Designing a minibinder against a DUF5329 protein

Our target is a DUF5329 domain-containing protein from Cellvibrionaceae: MLVSSHAATAADQQTEAEREIQYLITFVADSGASFVRNGTAHDAKEAAGHLAMKYRNASRYAKTADDFIDNLASKSSITRRLYTVTTADGRELTASEWLHSALDEYRQSVSASSP

Our starting binder is: EEEEEEEEEEIARLNRIASALEKAFQAIIDPDLSLEEKEAAAREVFRQLLGPEAAEELIREVTRELRSYPGGDEKAYLERIRRIFLRALDEIAQ

Here is the predicted structure of the unmutated complex.
Amino acid sequence: MLVSSHAATAADQQTEAEREIQYLITFVADSGASFVRNGTAHDAKEAAGHLAMKYRNASRYAKTADDFIDNLASKSSITRRLYTVTTADGRELTASEWLHSALDEYRQSVSASSP
Amino acid sequence: EEEEEEEEEEIARLNRIASALEKAFQAIIDPDLSLEEKEAAAREVFRQLLGPEAAEELIREVTRELRSYPGGDEKAYLERIRRIFLRALDEIAQ
């Protein structure tokens, strides 16, 4: 018996968090945005790679996509200065605001397809 | 124009410093690196960026923290090491 209702529920929750985090990393990679970390601008692919590396190193602090954003993707591990983003259309905001907005939109789209 | 060029050079210097410190700190966080590898990462970055007396002091402090961590409260130990790295950054930025 590989899958049962309660085992599928636990796997679904873990898979959902991993799916959401992967969605966010891919969202960053494909965004064309510019990320600023401690005064250094990075293109979207470099930024996504950095976030993926932080997740690999510290997934124990990112049990949900919200935790991933708040603990890993929003600020420098040393200075705690907020990462900022300039989107491809020129909008400036924090990485936290941008990623939480993206996550909310993703979750809303998934919820809208459920009763 | 001249102000922009000077700012870019300053930003580039600070970027290289922050990048080097961040890389070493990510080594500290990485659960797959050995104690020796973590100590080497801190030693190399501090010796690269600081005068010898300041470097050796901070290396000693990080080494003490790394060696005192028996697998207990990881957040607290990483916070203590983060503060050591932040002191290095502040000193370099002075």
């Amino acid at each position: 018996m590989l899958v049962s209702s309660h085992a599928a529920t636990a796997a679904d929750q873990q898979t959902e968090a991993e799916r959401e985090i992967q969605y966010l990393i891919t969202f960053v990679a494909d965004s064309g945005a510019s990320f600023v970390r401690n005064g250094t601008a990075h293109d979207a692919k470099e930024a996504a790679g950095h976030l993926a590396m932080k997740y690999r190193n510290a997934s124990r602090y990112a049990k949900t996509a919200d935790d991933f954003i708040d603990n890993l993707a929003s600020k420098s591990s040393i200075t705690r200065r907020l990462y900022t983003v300039t989107t491809a259309d020129g909008r400036e905001l924090t990485a936290s605001e941008w990623l939480h907005s993206a996550l909310d939109e993703y979750r809303q789209s998934v919820s809208a397809s459920s009763p | 124009e001249e102000e922009e060029e000077e700012e870019e050079e300053e930003i580039a210097r600070l970027n290289r410093i922050a990048s080097a410190l961040e890389k070493a700190f990510q080594a500290i966080i990485d659960p797959d690196l050995s104690l020796e590898e973590k100590e080497a990462a801190a030693r190399e970055v501090f010796r690269q960026l600081l005068g010898p007396e300041a470097a050796e002091e901070l290396i000693r402090e990080v080494t003490r923290e790394l060696r005192s961590y028996p697998g207990g409260d990881e957040k607290a130990y990483l916070e203590r090491i983060r503060r050591i790295f932040l002191r290095a950054l502040d000193e370099i930025a002075q």

Every structure and binding outcome that follows comes from computation, and none has been measured.

1. We begin with N15->S + S19->W + D30->N. The binder's N15 rests on the target's G39, D30 lies against target N57, and S19 has no steady partner. Predicted affinity increases relative to the starting design, so this candidate becomes the parent. W19 now packs against target F35, H42, A47 and H50, N30 hydrogen-bonds to N57, and S15 grazes V36 and H42. A large ring covering unused surface plausibly helps, though we can't divide the credit.

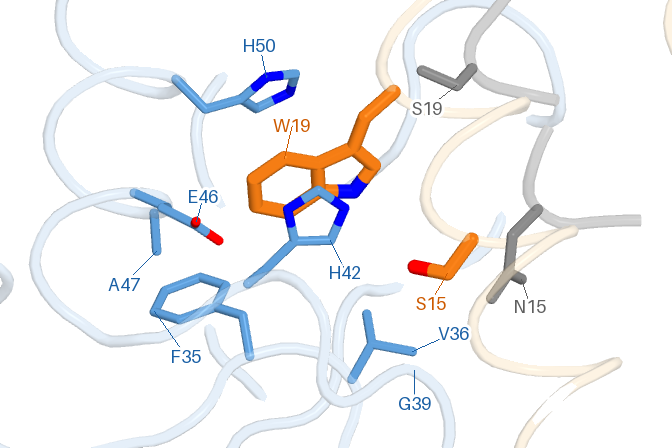
S19->W and N15->S near target F35, G39, H42, A47 and H50, with old side chains gray, new ones orange and target residues blue. Dashes in these pictures mark polar contacts in a single prediction; only those that persist from model to model count as bonds in the text.

2. Next is W19->S + I29->V + D90->E. W19 covers the patch we just saw, I29 touches target A58, Y61 and, through its backbone, R60, and D90 has no regular contact. Together, these changes are a major predicted setback, and we keep the parent. The model can't place this candidate reliably. I suspect the loss of the ring, since serine covers so little.

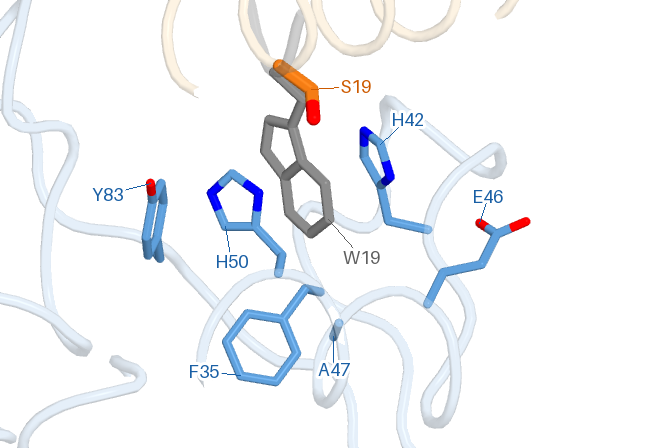
W19->S laid onto the parent's pose, near target F35, H42, A47 and H50.

3. Now take E8->T + L78->D + R82->M. E8 is free of the target, L78 brushes its R60 and Y61, and R82 lies against its I78 and R80, hydrogen-bonding to the I78 backbone. We'd expect much weaker binding than the parent's, so we move on. No convincing complex emerges. Methionine can't make that hydrogen bond, and aspartate may disturb the binder's own helix packing.

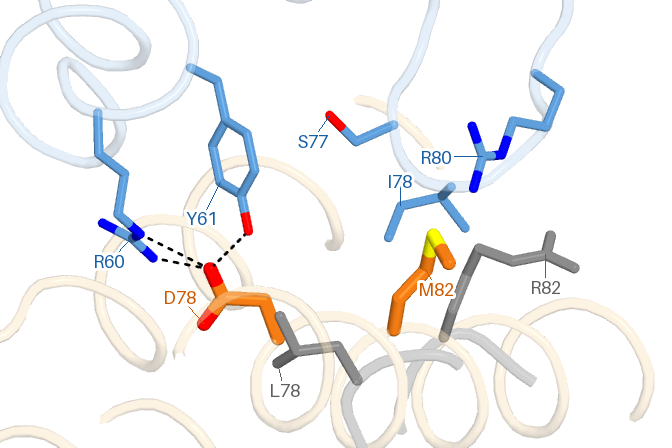
R82->M and L78->D, with target R60, Y61, I78 and R80.

4. In I11->T + A12->K + P31->R, the old I11 touches target N38, P31 touches target R60, and A12 has no lasting contact. All told, this candidate is predicted to bind more strongly, and it becomes the parent. T11 and S15 settle on target T40, and S15 hydrogen-bonds to H42. K12 finds no steady partner, while R31 sits against R60 despite their like charges. A better fit around T40 may explain the gain.

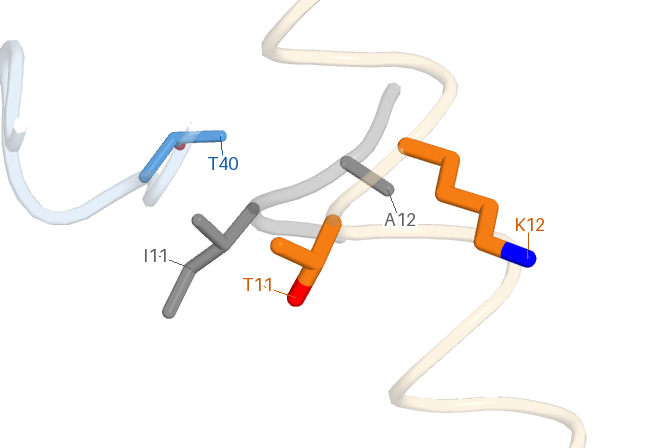
I11->T and A12->K beside target T40, with the old binder laid onto the new pose.

5. We come to A18->R + L21->N + R31->K. A18 sits against target R37, L21 skims target I78, and R31 meets target R60. Computed affinity falls sharply, and the parent stays. With no trustworthy pose, we can only reason that a long, positive arginine would crowd and repel R37, or that asparagine poorly replaces a helix-friendly leucine.

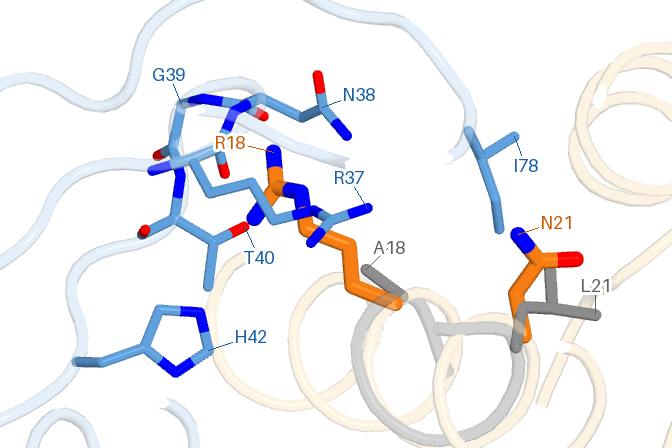
A18->R and L21->N laid onto the parent's pose, near target R37, N38 and I78.

6. Consider I29->V + R82->D + L89->I. I29 lies on target A58 and Y61, R82 holds the backbone of target I78, and L89 just reaches target T79. The model sees a serious setback for binding, so none is kept. It finds no dependable pose. Aspartate might seem a match for the target's nearby R80, but, like methionine, it probably can't replace arginine's backbone hydrogen bond.

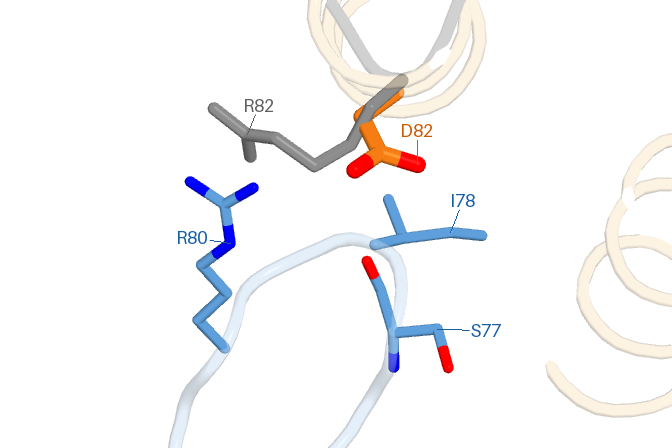
R82->D laid onto the parent's pose, near target S77, I78 and R80.

7. Then there's K23->L + Q26->D. Both old residues touch target M53, and Q26 also lies along K54 and N57 and hydrogen-bonds to S77. We'd expect binding far below the parent's, and we discard the pair. L23 packs on M53 and K54. D26 keeps the S77 bond and forms a salt bridge with K54, but loses the glutamine's packing, while binder N30 loses its hydrogen bond to N57. Filling this space seems to matter more than pairing charges.

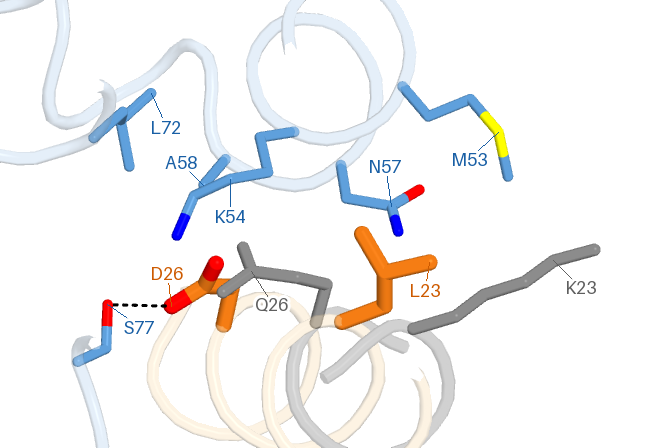
Q26->D and K23->L, with target M53, K54, N57 and S77.

8. Our next candidate is I29->T + E74->Q + E79->Y. I29 contacts target A58 and Y61, while E74 and E79 form salt bridges with target R60 and R80, respectively. Overall, it is predicted to bind much more weakly, and the parent stands. Its placement is uncertain. Removing both negative partners of those arginines is a plausible cause, though threonine may contribute.

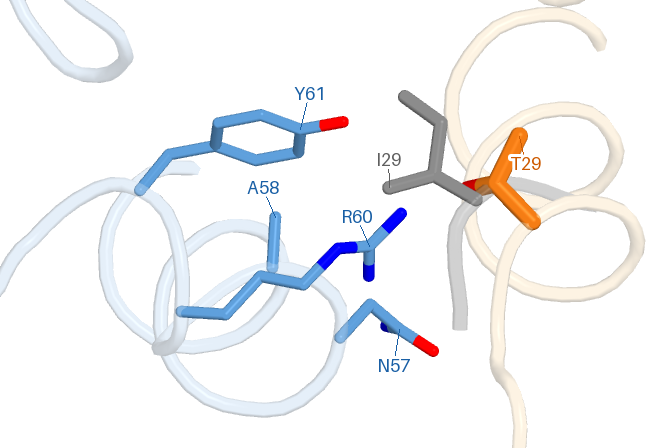
I29->T laid onto the parent's pose, near target A58, R60 and Y61.

9. With T11->L + F25->L + E79->Q, we alter the binder's contacts with target T40, with S77 and I78, and with R80, in that order. Modelled affinity decreases, so these aren't carried forward. L25 still packs on S77 and I78, but L11 leaves T40, Q79 hardly reaches R80, and binder W19 loses a hydrogen bond to target H42. Several small losses probably add up.

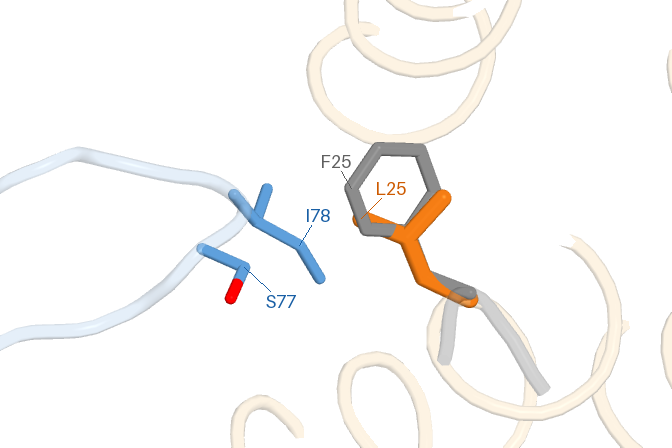
F25->L, with target S77 and I78.

10. Now try I29->W + L89->M. I29 rests on target A58 and Y61, and L89 grazes target T79. The pair is predicted to be roughly neutral for binding, and we stay with the parent. W29 keeps the old contacts and adds target L72 and S77, while M89 packs on I78 and T79. There appears to be room here, but the extra contacts don't explain the unchanged outcome.

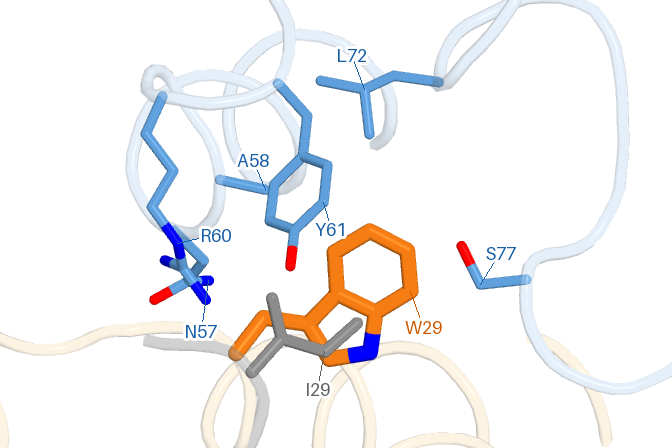
I29->W, with target A58, R60, Y61, L72 and S77.

11. Here is W19->D + I29->L + Q48->R. W19 lies on target H42, E46, A47 and H50, I29 lies on A58 and Y61, and Q48 makes no steady contact. We'd expect far weaker binding, so the parent remains. The model can't settle on a complex. As with serine, the ring's broad contact is presumably gone, and aspartate would also bring negative charge toward target E46.

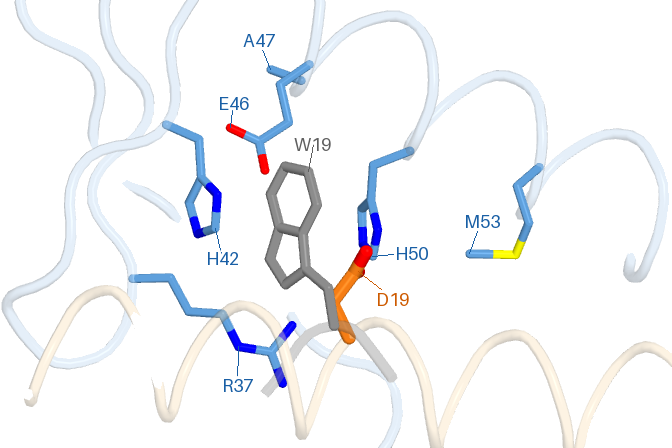
W19->D laid onto the parent's pose, near target H42, E46, A47 and H50.

12. Turn to K23->Y + F25->M + E79->D. K23 touches target M53, F25 covers target S77 and I78, and E79 pairs with target R80. On balance, predicted binding is weaker, and we set this candidate aside. Y23 adds contact with H50 and D79 keeps the salt bridge, but M25 touches only I78. Both candidates lacking F25 fare worse, which hints that its ring is useful, though both also change E79.

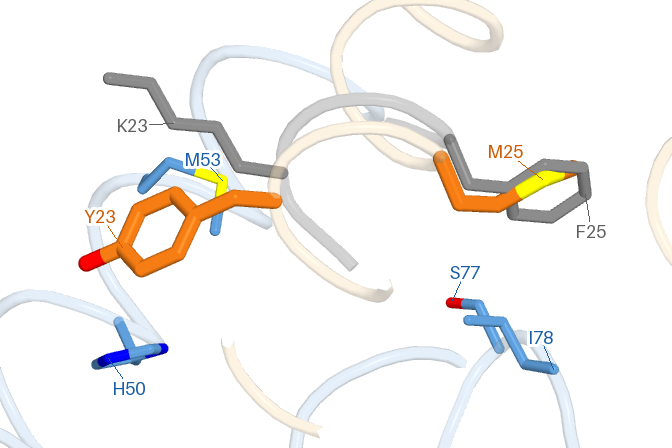
K23->Y and F25->M, with target H50, M53, S77 and I78.

13. Next comes S15->F + L86->H. S15 sits on target T40 and hydrogen-bonds to H42, while L86 packs against target I78. Predicted affinity drops steeply, and we keep neither change. No reliable pose is found. Phenylalanine may be too bulky for the serine's spot and can't make its hydrogen bond, and histidine is a more polar neighbor for the greasy I78.

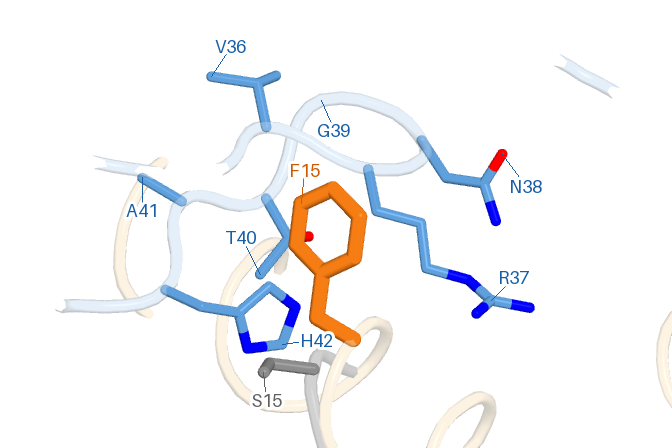
S15->F laid onto the parent's pose, near target G39, T40 and H42.

14. Take T11->E + Q26->N + N30->D. T11 rests on target T40, Q26 spans M53, K54 and N57 and bonds to S77, and N30 hydrogen-bonds to N57. The combination is a large predicted setback, leaving the parent in place. E11 only skims T40, D30 loses the hydrogen bond, and N26 retains just the S77 bond. Again, a shorter residue at binder position 26 gives up packing, which likely contributes.

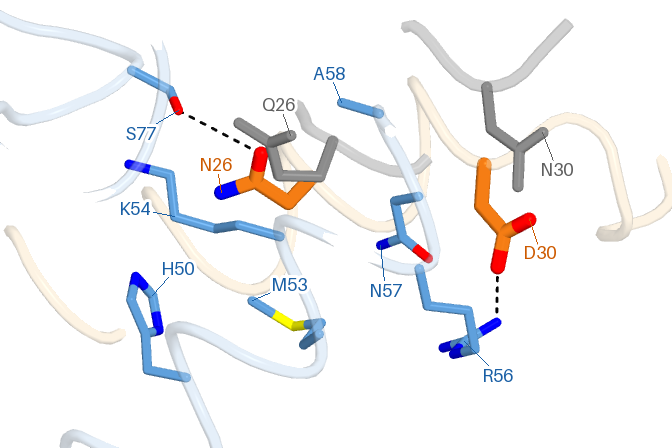
Q26->N and N30->D, with target M53, K54, N57 and S77.

15. In L21->A + E79->R + L89->K, the two leucines lightly touch target I78 and T79, and E79 pairs with target R80. We'd expect binding well below the parent's, so we drop these changes. The model offers no credible pose. Arginine would turn attraction to R80 into repulsion, and losing both leucines may loosen the binder's own core.

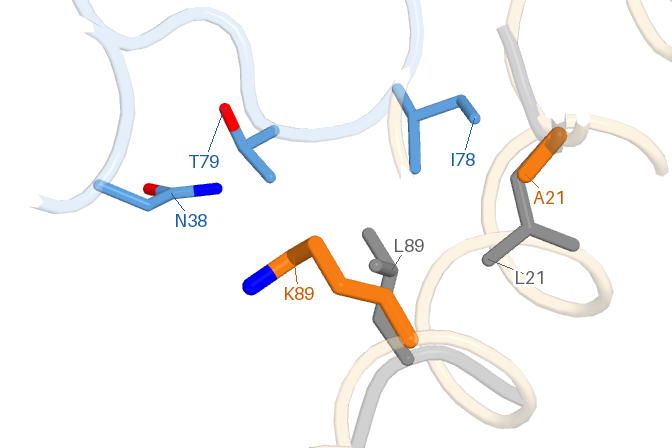
L89->K and L21->A laid onto the parent's pose, near target N38, I78 and T79.

16. Now consider E22->S + E74->T. E22 forms a salt bridge with target K54, hydrogen-bonds to S76 and S77, and lies against H50. E74 pairs with target R60. In all, this candidate is predicted to bind far more weakly, and the parent holds. Its position on the target is unresolved. Short, neutral side chains would lose both salt bridges and probably much of E22's network.

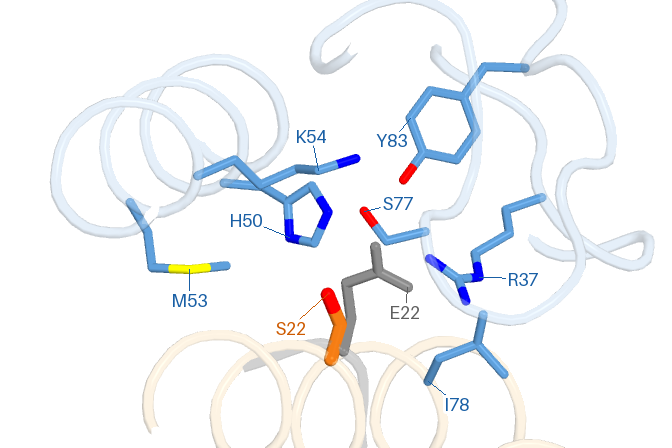
E22->S laid onto the parent's pose, near target H50, K54, S77 and Y83.

17. We turn to Q26->M + I29->V. Q26 lies along target M53, K54 and N57 and bonds to S77, while I29 touches A58, Y61 and R60. Computed affinity rises substantially, and this becomes the parent. M26 keeps the packing without the S77 bond, and V29 keeps only its backbone bond to R60. Binder E22 trades side-chain bonds to target S76 and S77 for H50 and Y83, and W19 loses its bond to H42. A long, nonpolar methionine plausibly suits this space, but neither change was tried alone.

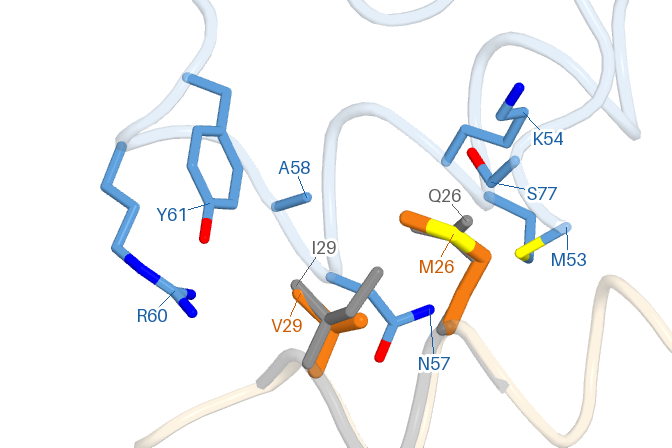
Q26->M and I29->V, with target M53, K54, N57, R60 and Y61.

Candidate 17 is our best design, with a confidently modelled interface and far stronger predicted binding than the start. It carries the changes from candidates 1, 4 and 17: EEEEEEEEEETKRLSRIAWALEKAFMAIVNRDLSLEEKEAAAREVFRQLLGPEAAEELIREVTRELRSYPGGDEKAYLERIRRIFLRALDEIAQ

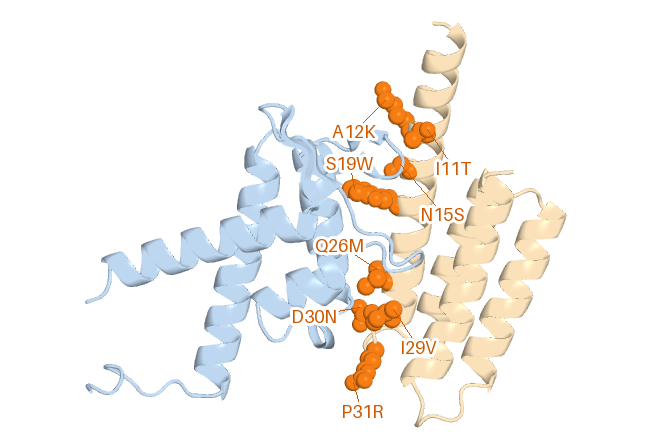
The final complex, with the target pale blue, the binder pale orange and side chains that differ from the start as orange spheres.

So what does this target want? Remembering that changes always came in groups, the predictions favor an interface carried largely by the binder's first helix. They favor a large aromatic at 19 over target F35, H42, A47 and H50, a glutamate at 22 beside K54, and a long, uncharged side chain at 26 along M53, K54 and N57. Small hydroxyl residues at binder positions 11 and 15 suit target T40 and H42, and asparagine at 30 suits N57. Position 29 looks more flexible, since its backbone supplies the bond to target R60.

Around the target's I78, the predictions favor keeping binder F25, R82 and L86, with E74 and E79 facing target R60 and R80. They argue against shrinking binder positions 19, 22 or 26, adding bulk at 15 or 18, and neutralizing or reversing those acidic residues. And as candidates 7 and 10 show, a new salt bridge or extra contacts need not mean stronger predicted binding.